# Reading a minibinder interface on a Legionella YrhA family protein

A lone tryptophan sits in a loop at this binding site, among acidic side chains, hydrophobic patches and exposed backbone. The target is a YrhA family protein from Legionella, and its partner is a 94-residue minibinder. All structures and binding outcomes here are computed estimates, untested by experiment.

Target sequence: MMSIEILIDKINDELKEYETSGIPSPTDDEELVKFKKEIKEKFNYTIPLAFEKLLSYSNGVMFNGLIIWPTQKYWLFQESFAEANSNLRETFNEDYFYFGNRDEELYIYNPNTDIYQGIEYIGETAWVEFDDPEAMFEFMLNRSLEE

Starting binder: MKPYALFEKLFGGGKSKLTKEEAIEALEKAIKILEEMKDDEKFVRQFGNIVYNMILAIDLPKKLKRNHAVAMKNKNADKKIEKLKELLEEVKKQ

Folding the sequences together gives this model.
């Protein structure tokens, strides 16, 4: 299984072939500190180290159906992690923390069970569970590259 | 293939909101592109992400745009097209 860094490098290589206006930039340390503070203040939530690692390589992902939300709106992202979570906690499940989606799937953390999961938008059926957030992000990135 | 080209053409320079006229043009183009490319699953997925974000830039009530943006996650390109046509009519009414 490839690491988050290697998977992001592969995604960025494919994005270069699409000749877009750019690729997602790494989140610098100052922005990451501000982001962690914002999320703690708004949601009383400490983001997992695996998400910090992902953001340090790529501030958000938008590739082959996969969206992982960034620290702020920029590039082609019209919604930040905070905005996506505010909206989904209002309209879907108020207890979950949402990291992204792919097709009809949401990738979430359920603090009541301490489980990272892929769930379907319709029916909210869990179809995959992860022991830790790093496994979830590796799964999401791999699927976008392989499917 | 260049699934991002439409959005870059419409939003070049960091634009975060569309006027009514821009939204109509963007939706009409998105529908046409999906109709032409609907058999290319990778393109449809990539382009779906683009359209998802484009919808969020339209000046409409948050609930309405989010419902249509979420519809772009449906794997079926015909369903995406149907929902875009509905949204186009809503924008024209505004």
């Amino acid at each position: 299984m490839m690491s988050i860094e290697i998977l992001i490098d592969k995604i960025n290589d494919e994005l270069k072939e699409y000749e877009t206006s750019g690729i997602p930039s790494p989140t610098d340390d100052e922005e990451l500190v501000k982001f962690k503070k914002e999320i703690k203040e708004k949601f009383n939530y400490t983001i997992p180290l695996a998400f910090e690692k992902l953001l340090s390589y790529s501030n958000g992902v938008m590739f082959n159906g996969l969206i992982i939300w960034p620290t702020q709106k920029y590039w082609l992202f019209q919604e930040s992690f905070a905005e996506a979570n505010s909206n989904l906690r209002e309209t879907f499940n108020e207890d979950y923390f949402y990291f992204g989606n792919r097709d009809e799937e949401l990738y979430i953390y359920n603090p009541n069970t301490d489980i990272y999961q892929g769930i379907e938008y319709i029916g909210e059926t869990a179809w995959v569970e992860f022991d830790d957030p790093e496994a979830m992000f590796e799964f999401m990135l791999n699927r976008s590259l392989e499917e | 293939m260049k699934p991002y080209a439409l959005f870059e053409k419409l939003f070049g320079g960091g634009k975060s909101k569309l006027t009514k006229e821009e939204a109509i043009e963007a939706l009409e183009k998105a529908i046409k592109i999906l109709e032409e490319m609907k058999d290319d699953e990778k393109f449809v997925r990539q382009f779906g992400n683009i359209v998802y974000n484009m919808i969020l830039a339209i000046d409409l009530p948050k609930k309405l745009k989010r419902n249509h943006a979420v519809a772009m996650k449906n794997k079926n390109a015909d369903k995406k097209i149907e929902k875009l046509k509905e949204l186009l009519e809503e924008v024209k009414k505004q």

The binder's helix 1 meets the target loops around Y18 and W75. Its helix 3 crosses target M62 through I67, and its helix 4 reaches target N87 and Y121. Each step mutates the incumbent, the best binder so far, and is judged against it.

## The amino terminus and helix 3

Does K2→R with K42→L leave binding unchanged?

Prediction: No, binding goes down, and the incumbent stays. Two salt bridges disappear, from binder K2 in the opening loop to target E19 and from binder K42 in helix 3 to target E14. Arginine keeps the charge but finds no lasting partner, while leucine only rests against target N64.

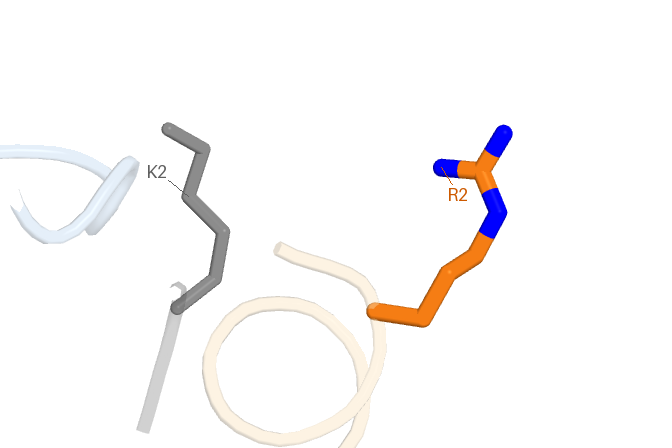
K2→R is shown with the old binder overlaid on the new pose, old side chain gray and new orange, and no target residue (blue in other close-ups) near enough to draw. Throughout, dashed lines are the polar contacts of just the one model drawn; the discussion ignores those that don't recur across predictions.

How would you characterise the effect of N49→E on binding?

Prediction: Unfavourable. Binding suffers, so the binder keeps N49. In helix 3, glutamate still fits against target M62, G65 and I67, but the hydrogen bond to the target's L66 backbone is gone. An amide can donate a hydrogen bond and a carboxylate cannot, which may be the difference.

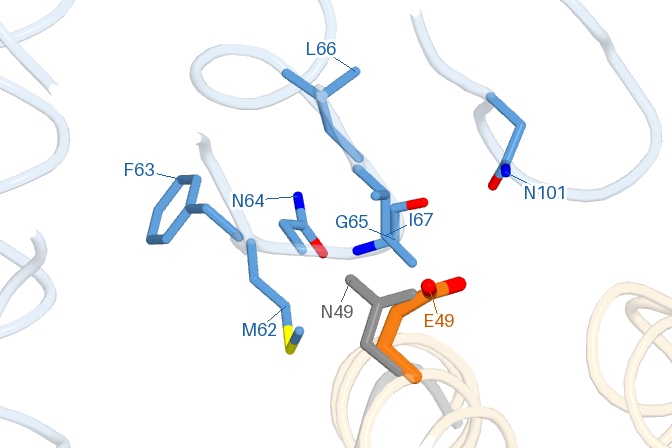
N49→E is shown beside target M62, G65, L66 and I67.

Does K2→N with Q46→E leave binding intact?

Prediction: Yes, and it improves it, so both mutations enter the incumbent. Binder N2 trades the salt bridge with target E19 for a hydrogen bond to the target's Y18 backbone. In helix 3, E46 keeps the bond to the target's N64 backbone but loses target Y18 in this model. These contacts do not clearly explain the gain, and neither mutation can take sole credit.

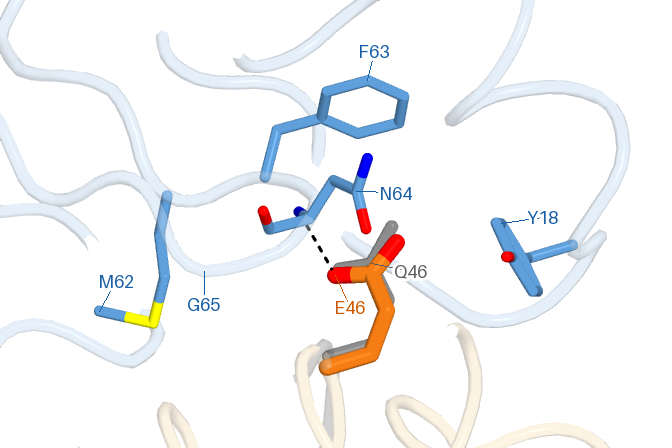
Q46→E is shown with target Y18, F63 and N64.

## Acidic patches around the site

If K75→E were the only difference from the incumbent, would binding remain the same?

Prediction: No, it would decrease, and K75 stays. This binder loop lysine lies against target D103. Glutamate puts one negative charge beside another, so repulsion is the likely cost.

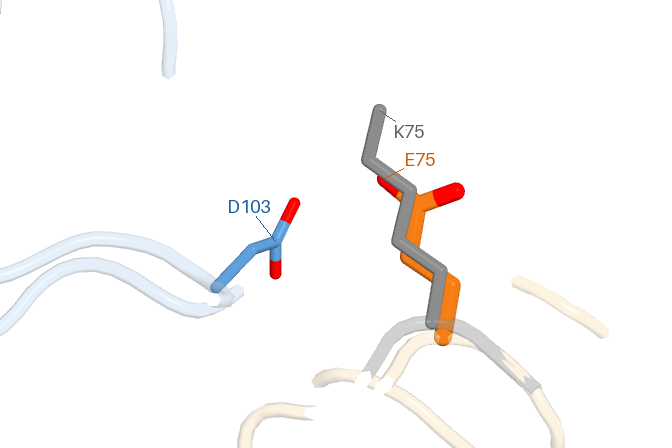
K75→E is shown next to target D103.

Good or bad for binding: S16→D with R66→Y?

Prediction: Good, and both are carried forward. Binder loop position 16 only grazes target Q78, before and after. In helix 4, Y66 replaces a salt bridge to target E79 with a hydrogen bond and settles against target E79, N87 and L88. Binder K62 also gains target E90 and T91. Broader packing plausibly helps, though this step does not separate the two mutations.

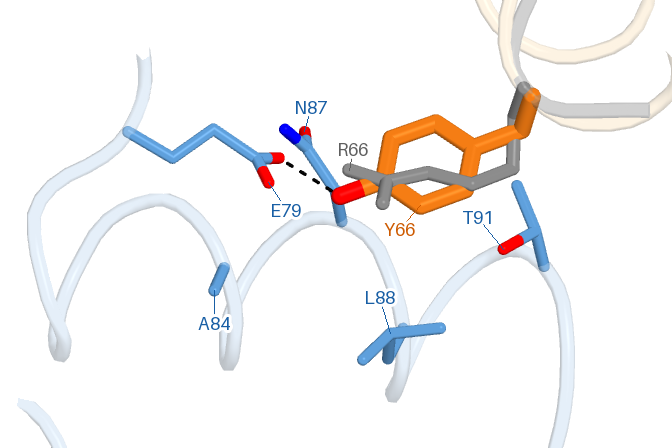
R66→Y is shown among target E79, N87 and L88.

Does K42→S leave binding unchanged?

Prediction: No, binding goes down, and the lysine is retained. Short, neutral serine loses the salt bridge from helix 3 to target E14 and merely brushes target N64. Leucine loses the same bridge in the first step, and this single mutation strengthens the case that the charge pair matters.

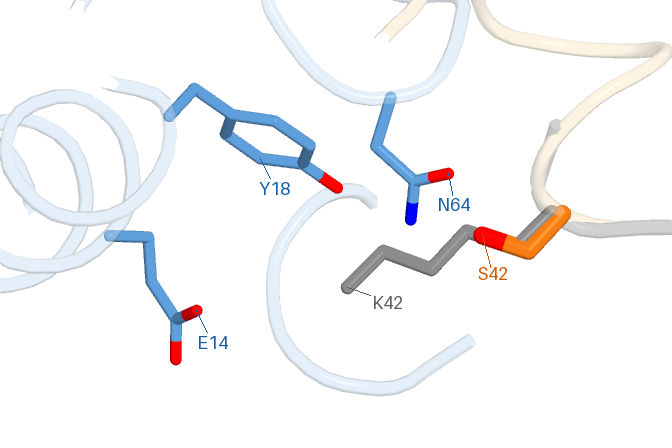
K42→S is shown with target E14, Y18 and N64.

## Helix 1 and the aromatic loops

How would you characterise the effect of Y4→V with E8→N?

Prediction: Strongly unfavourable. Binding suffers greatly, and neither is kept. Binder Y4 nestles among target L15, Y18, W75 and L76, whereas valine, probably too short, holds none of them. Binder position 8 exchanges a hydrogen bond to target S21 for contact with target L76. Binder N2, P3 and F7 lose packing too, suggesting that the pair unsettles this whole end of the interface.

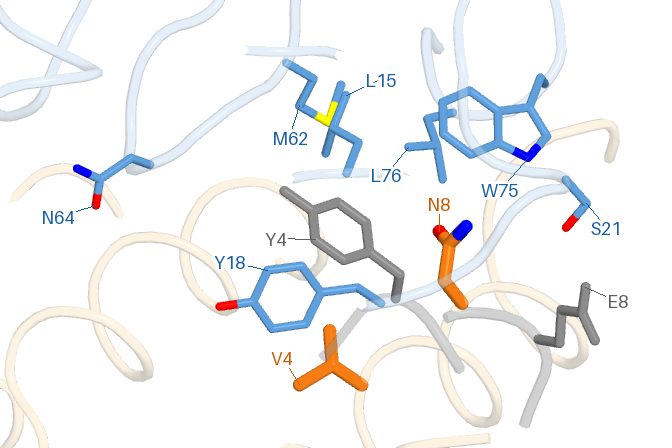
Y4→V and E8→N are shown with target L15, Y18, S21, W75 and L76.

Does P3→E with E8→A leave binding intact?

Prediction: No, it impairs binding, and the incumbent stands. The proline's contact with target Y18 vanishes, and alanine, unable to hydrogen-bond to target S21 through its side chain, just skims target L76. Binder Y4 also loses target L15 and Y18. New backbone bonds from binder G14 apparently fail to compensate.

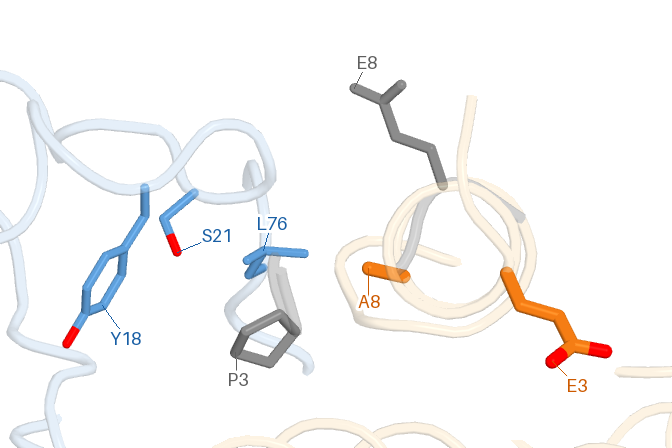
P3→E and E8→A are shown with target Y18, S21 and L76.

## Helix 3 across the target's central turn

If K42→N and R45→I were the only differences from the incumbent, would binding remain the same?

Prediction: No, it would decrease sharply, so both are dropped. In the incumbent, K42 pairs with target E14, and R45 with target D103 and E147. Neutral replacements cannot form those salt bridges, a plausible cause, but the mutant cannot be placed reliably on the target, so its contacts are unknown.

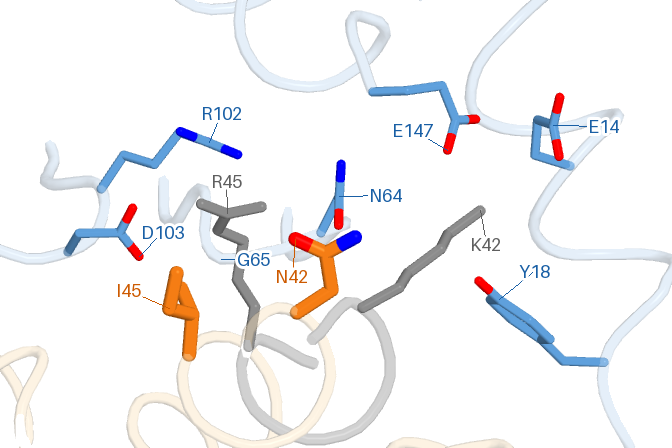
K42→N and R45→I are shown with target E14, N64, D103 and E147.

Good or bad for binding: N49→H?

Prediction: Very bad, and N49 remains. Histidine touches target M62 and G65 but loses target I67 and the bond to the L66 backbone. Glutamate forfeits that bond too, so the position seems to need asparagine's particular reach and geometry, which even another potential donor fails to supply.

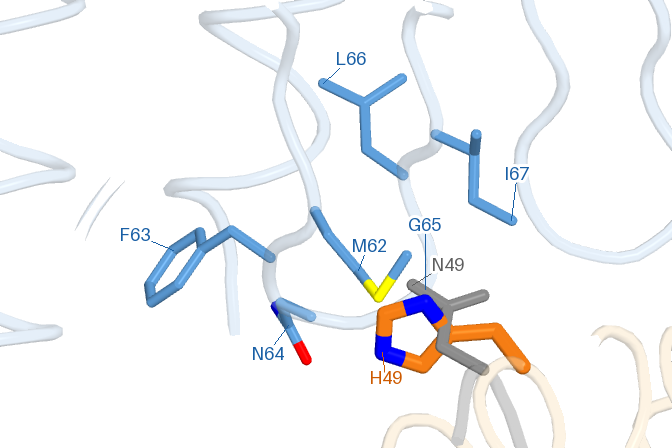
N49→H is shown against target M62 through I67.

## The flanks of the central contact

Does V70→L leave binding unchanged?

Prediction: No, binding goes up, and L70 joins the incumbent. Both side chains reach from helix 4 to target Y121, and the longer leucine may cover that ring more snugly. Elsewhere, binder K42 gains target N64 while binder R45 loses target G65.

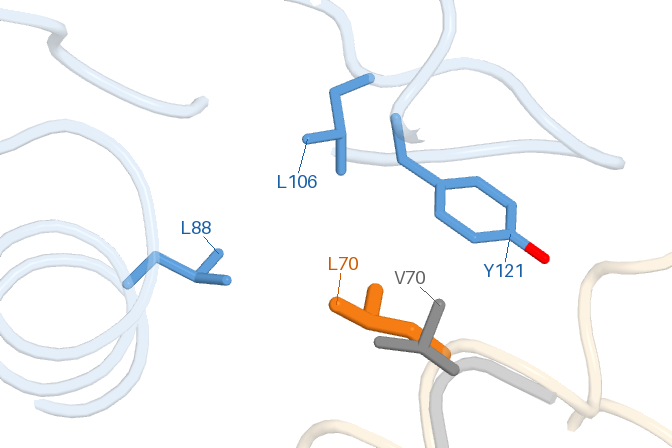
V70→L is shown with target L88, L106 and Y121.

How would you characterise the effect of L56→K?

Prediction: Strongly unfavourable. Binding falls a long way, and L56 stays. This helix 3 leucine lies across target Q78 and E79. Lysine gains a salt bridge to the glutamate but lets go of the glutamine. A charge pair must compete with water, and here it probably cannot repay the lost packing.

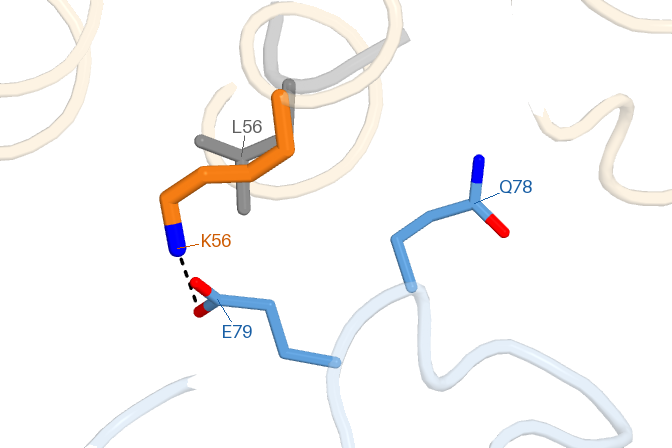
L56→K is shown beside target Q78 and E79.

Does F7→R leave binding intact?

Prediction: Yes, and it improves it, so R7 is carried forward. In helix 1, arginine preserves phenylalanine's contact with target L76 and adds a hydrogen bond to the target's W75 backbone. Its hydrocarbon stem and polar tip appear to suit a loop offering both kinds of partner.

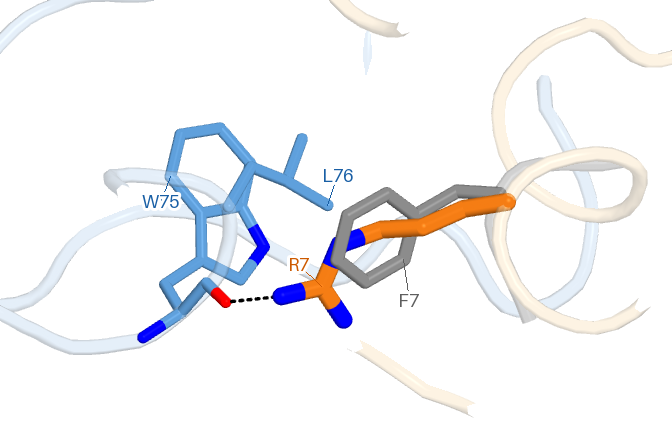
F7→R is shown with target W75 and L76.

## Charged side chains on helices 4 and 3

If K62→G were the only difference from the incumbent, would binding remain the same?

Prediction: No, it would decrease, and K62 is kept. This helix 4 lysine hydrogen-bonds to target N87, forms a salt bridge with target E90 and touches target T91. Glycine offers none of this, and its flexibility may also loosen the helix.

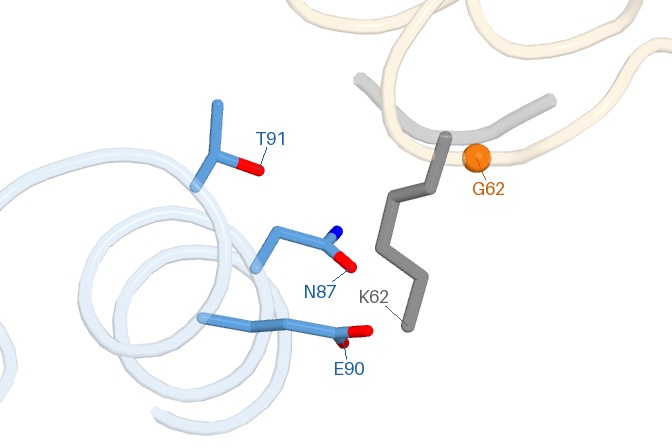
K62→G is shown with target N87, E90 and T91.

Good or bad for binding: R45→Y?

Prediction: Very bad, so the incumbent holds. In helix 3, tyrosine removes a like-charge encounter with target R102 and hydrogen-bonds to both target R102 and D103. Yet the salt bridge to that aspartate is lost, as is binder L70's backbone bond to target Y121. Positive charge seems to matter here, consistent with the earlier step containing isoleucine.

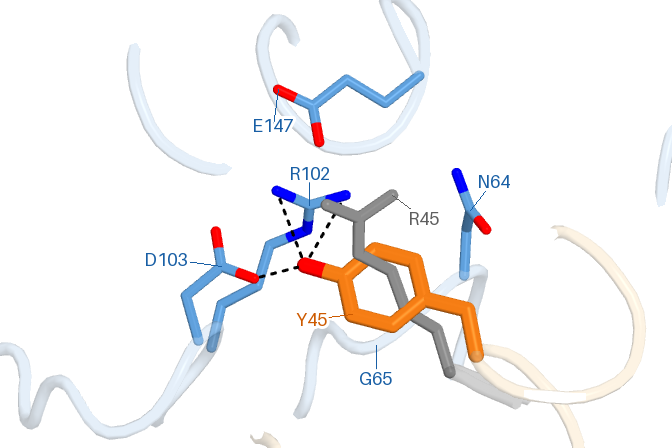
R45→Y is shown among target N64, G65, R102 and D103.

## Around target Q78

Does K15→E leave binding unchanged?

Prediction: Yes, about unchanged, and the incumbent keeps K15. This binder loop position loses its backbone hydrogen bond to target Q78, while binder F11 gains contact there. Binder R7's bond to target W75 and binder D16's salt bridge to target K73 also go. The contacts leave it unclear why so little changes overall.

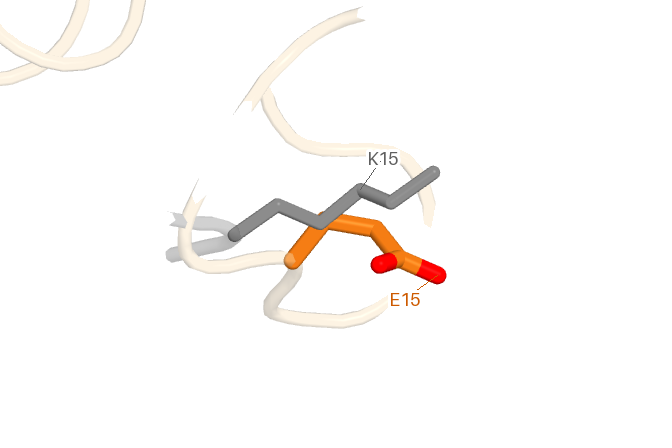
K15→E is shown with no target residue close enough to draw.

How would you characterise the effect of N53→Q with L56→V?

Prediction: Unfavourable. Binding suffers, and neither helix 3 mutation is kept. Binder Q53 retains the bond to the target's Q78 backbone and adds target M62, while binder V56 still meets target Q78 and E79. However, binder R7, Y52 and L70 lose hydrogen bonds, hinting at a shifted fit that cannot be assigned to either mutation alone.

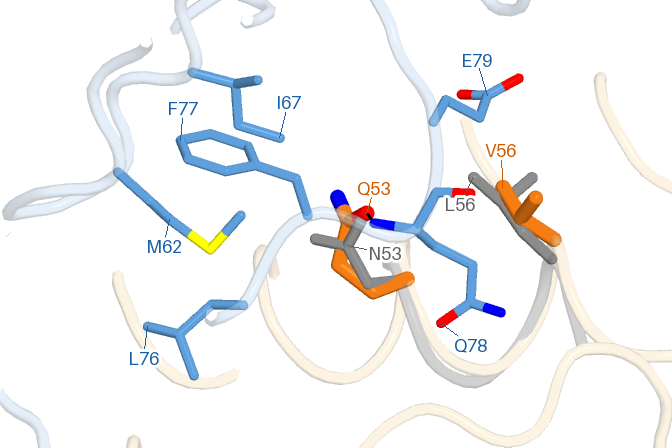
N53→Q and L56→V are shown with target M62, Q78 and E79.

## The whole interface

The best design overall carries K2→N, F7→R, S16→D, Q46→E, R66→Y and V70→L. It is predicted to bind far better than the start, with a confidently modelled interface.

Final binder: MNPYALREKLFGGGKDKLTKEEAIEALEKAIKILEEMKDDEKFVREFGNIVYNMILAIDLPKKLKYNHALAMKNKNADKKIEKLKELLEEVKKQ

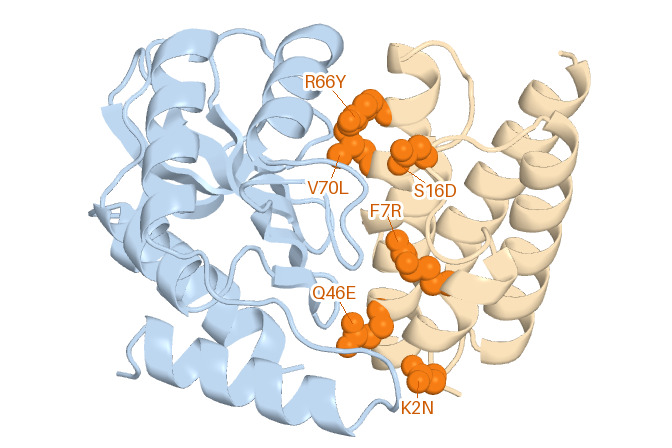
The final complex is shown with the target pale blue, the binder pale orange and side chains that differ from the start as orange spheres.

What, then, does this target want? At the centre, the predictions favour asparagine at binder position 49, bonding to the target's L66 backbone, and leucine at 56, covering target Q78 and E79. Around them, they favour positive side chains facing acids: binder K42 at target E14, binder R45 and K75 at target D103, and binder K62 at target E90.

On the flanks, they favour leucine at binder position 70 against target Y121, and arginine at 7 to combine packing with a bond to the target's backbone. Support for binder P3, Y4 and E8 in helix 1, and for Y66 in helix 4, is less direct because it comes from paired mutations.

The predictions argue against acids at binder positions 49 and 75, larger side chains at 49, and neutral replacements at 42, 45 and 62. They also discourage giving up the leucine's packing at 56, even for a new salt bridge.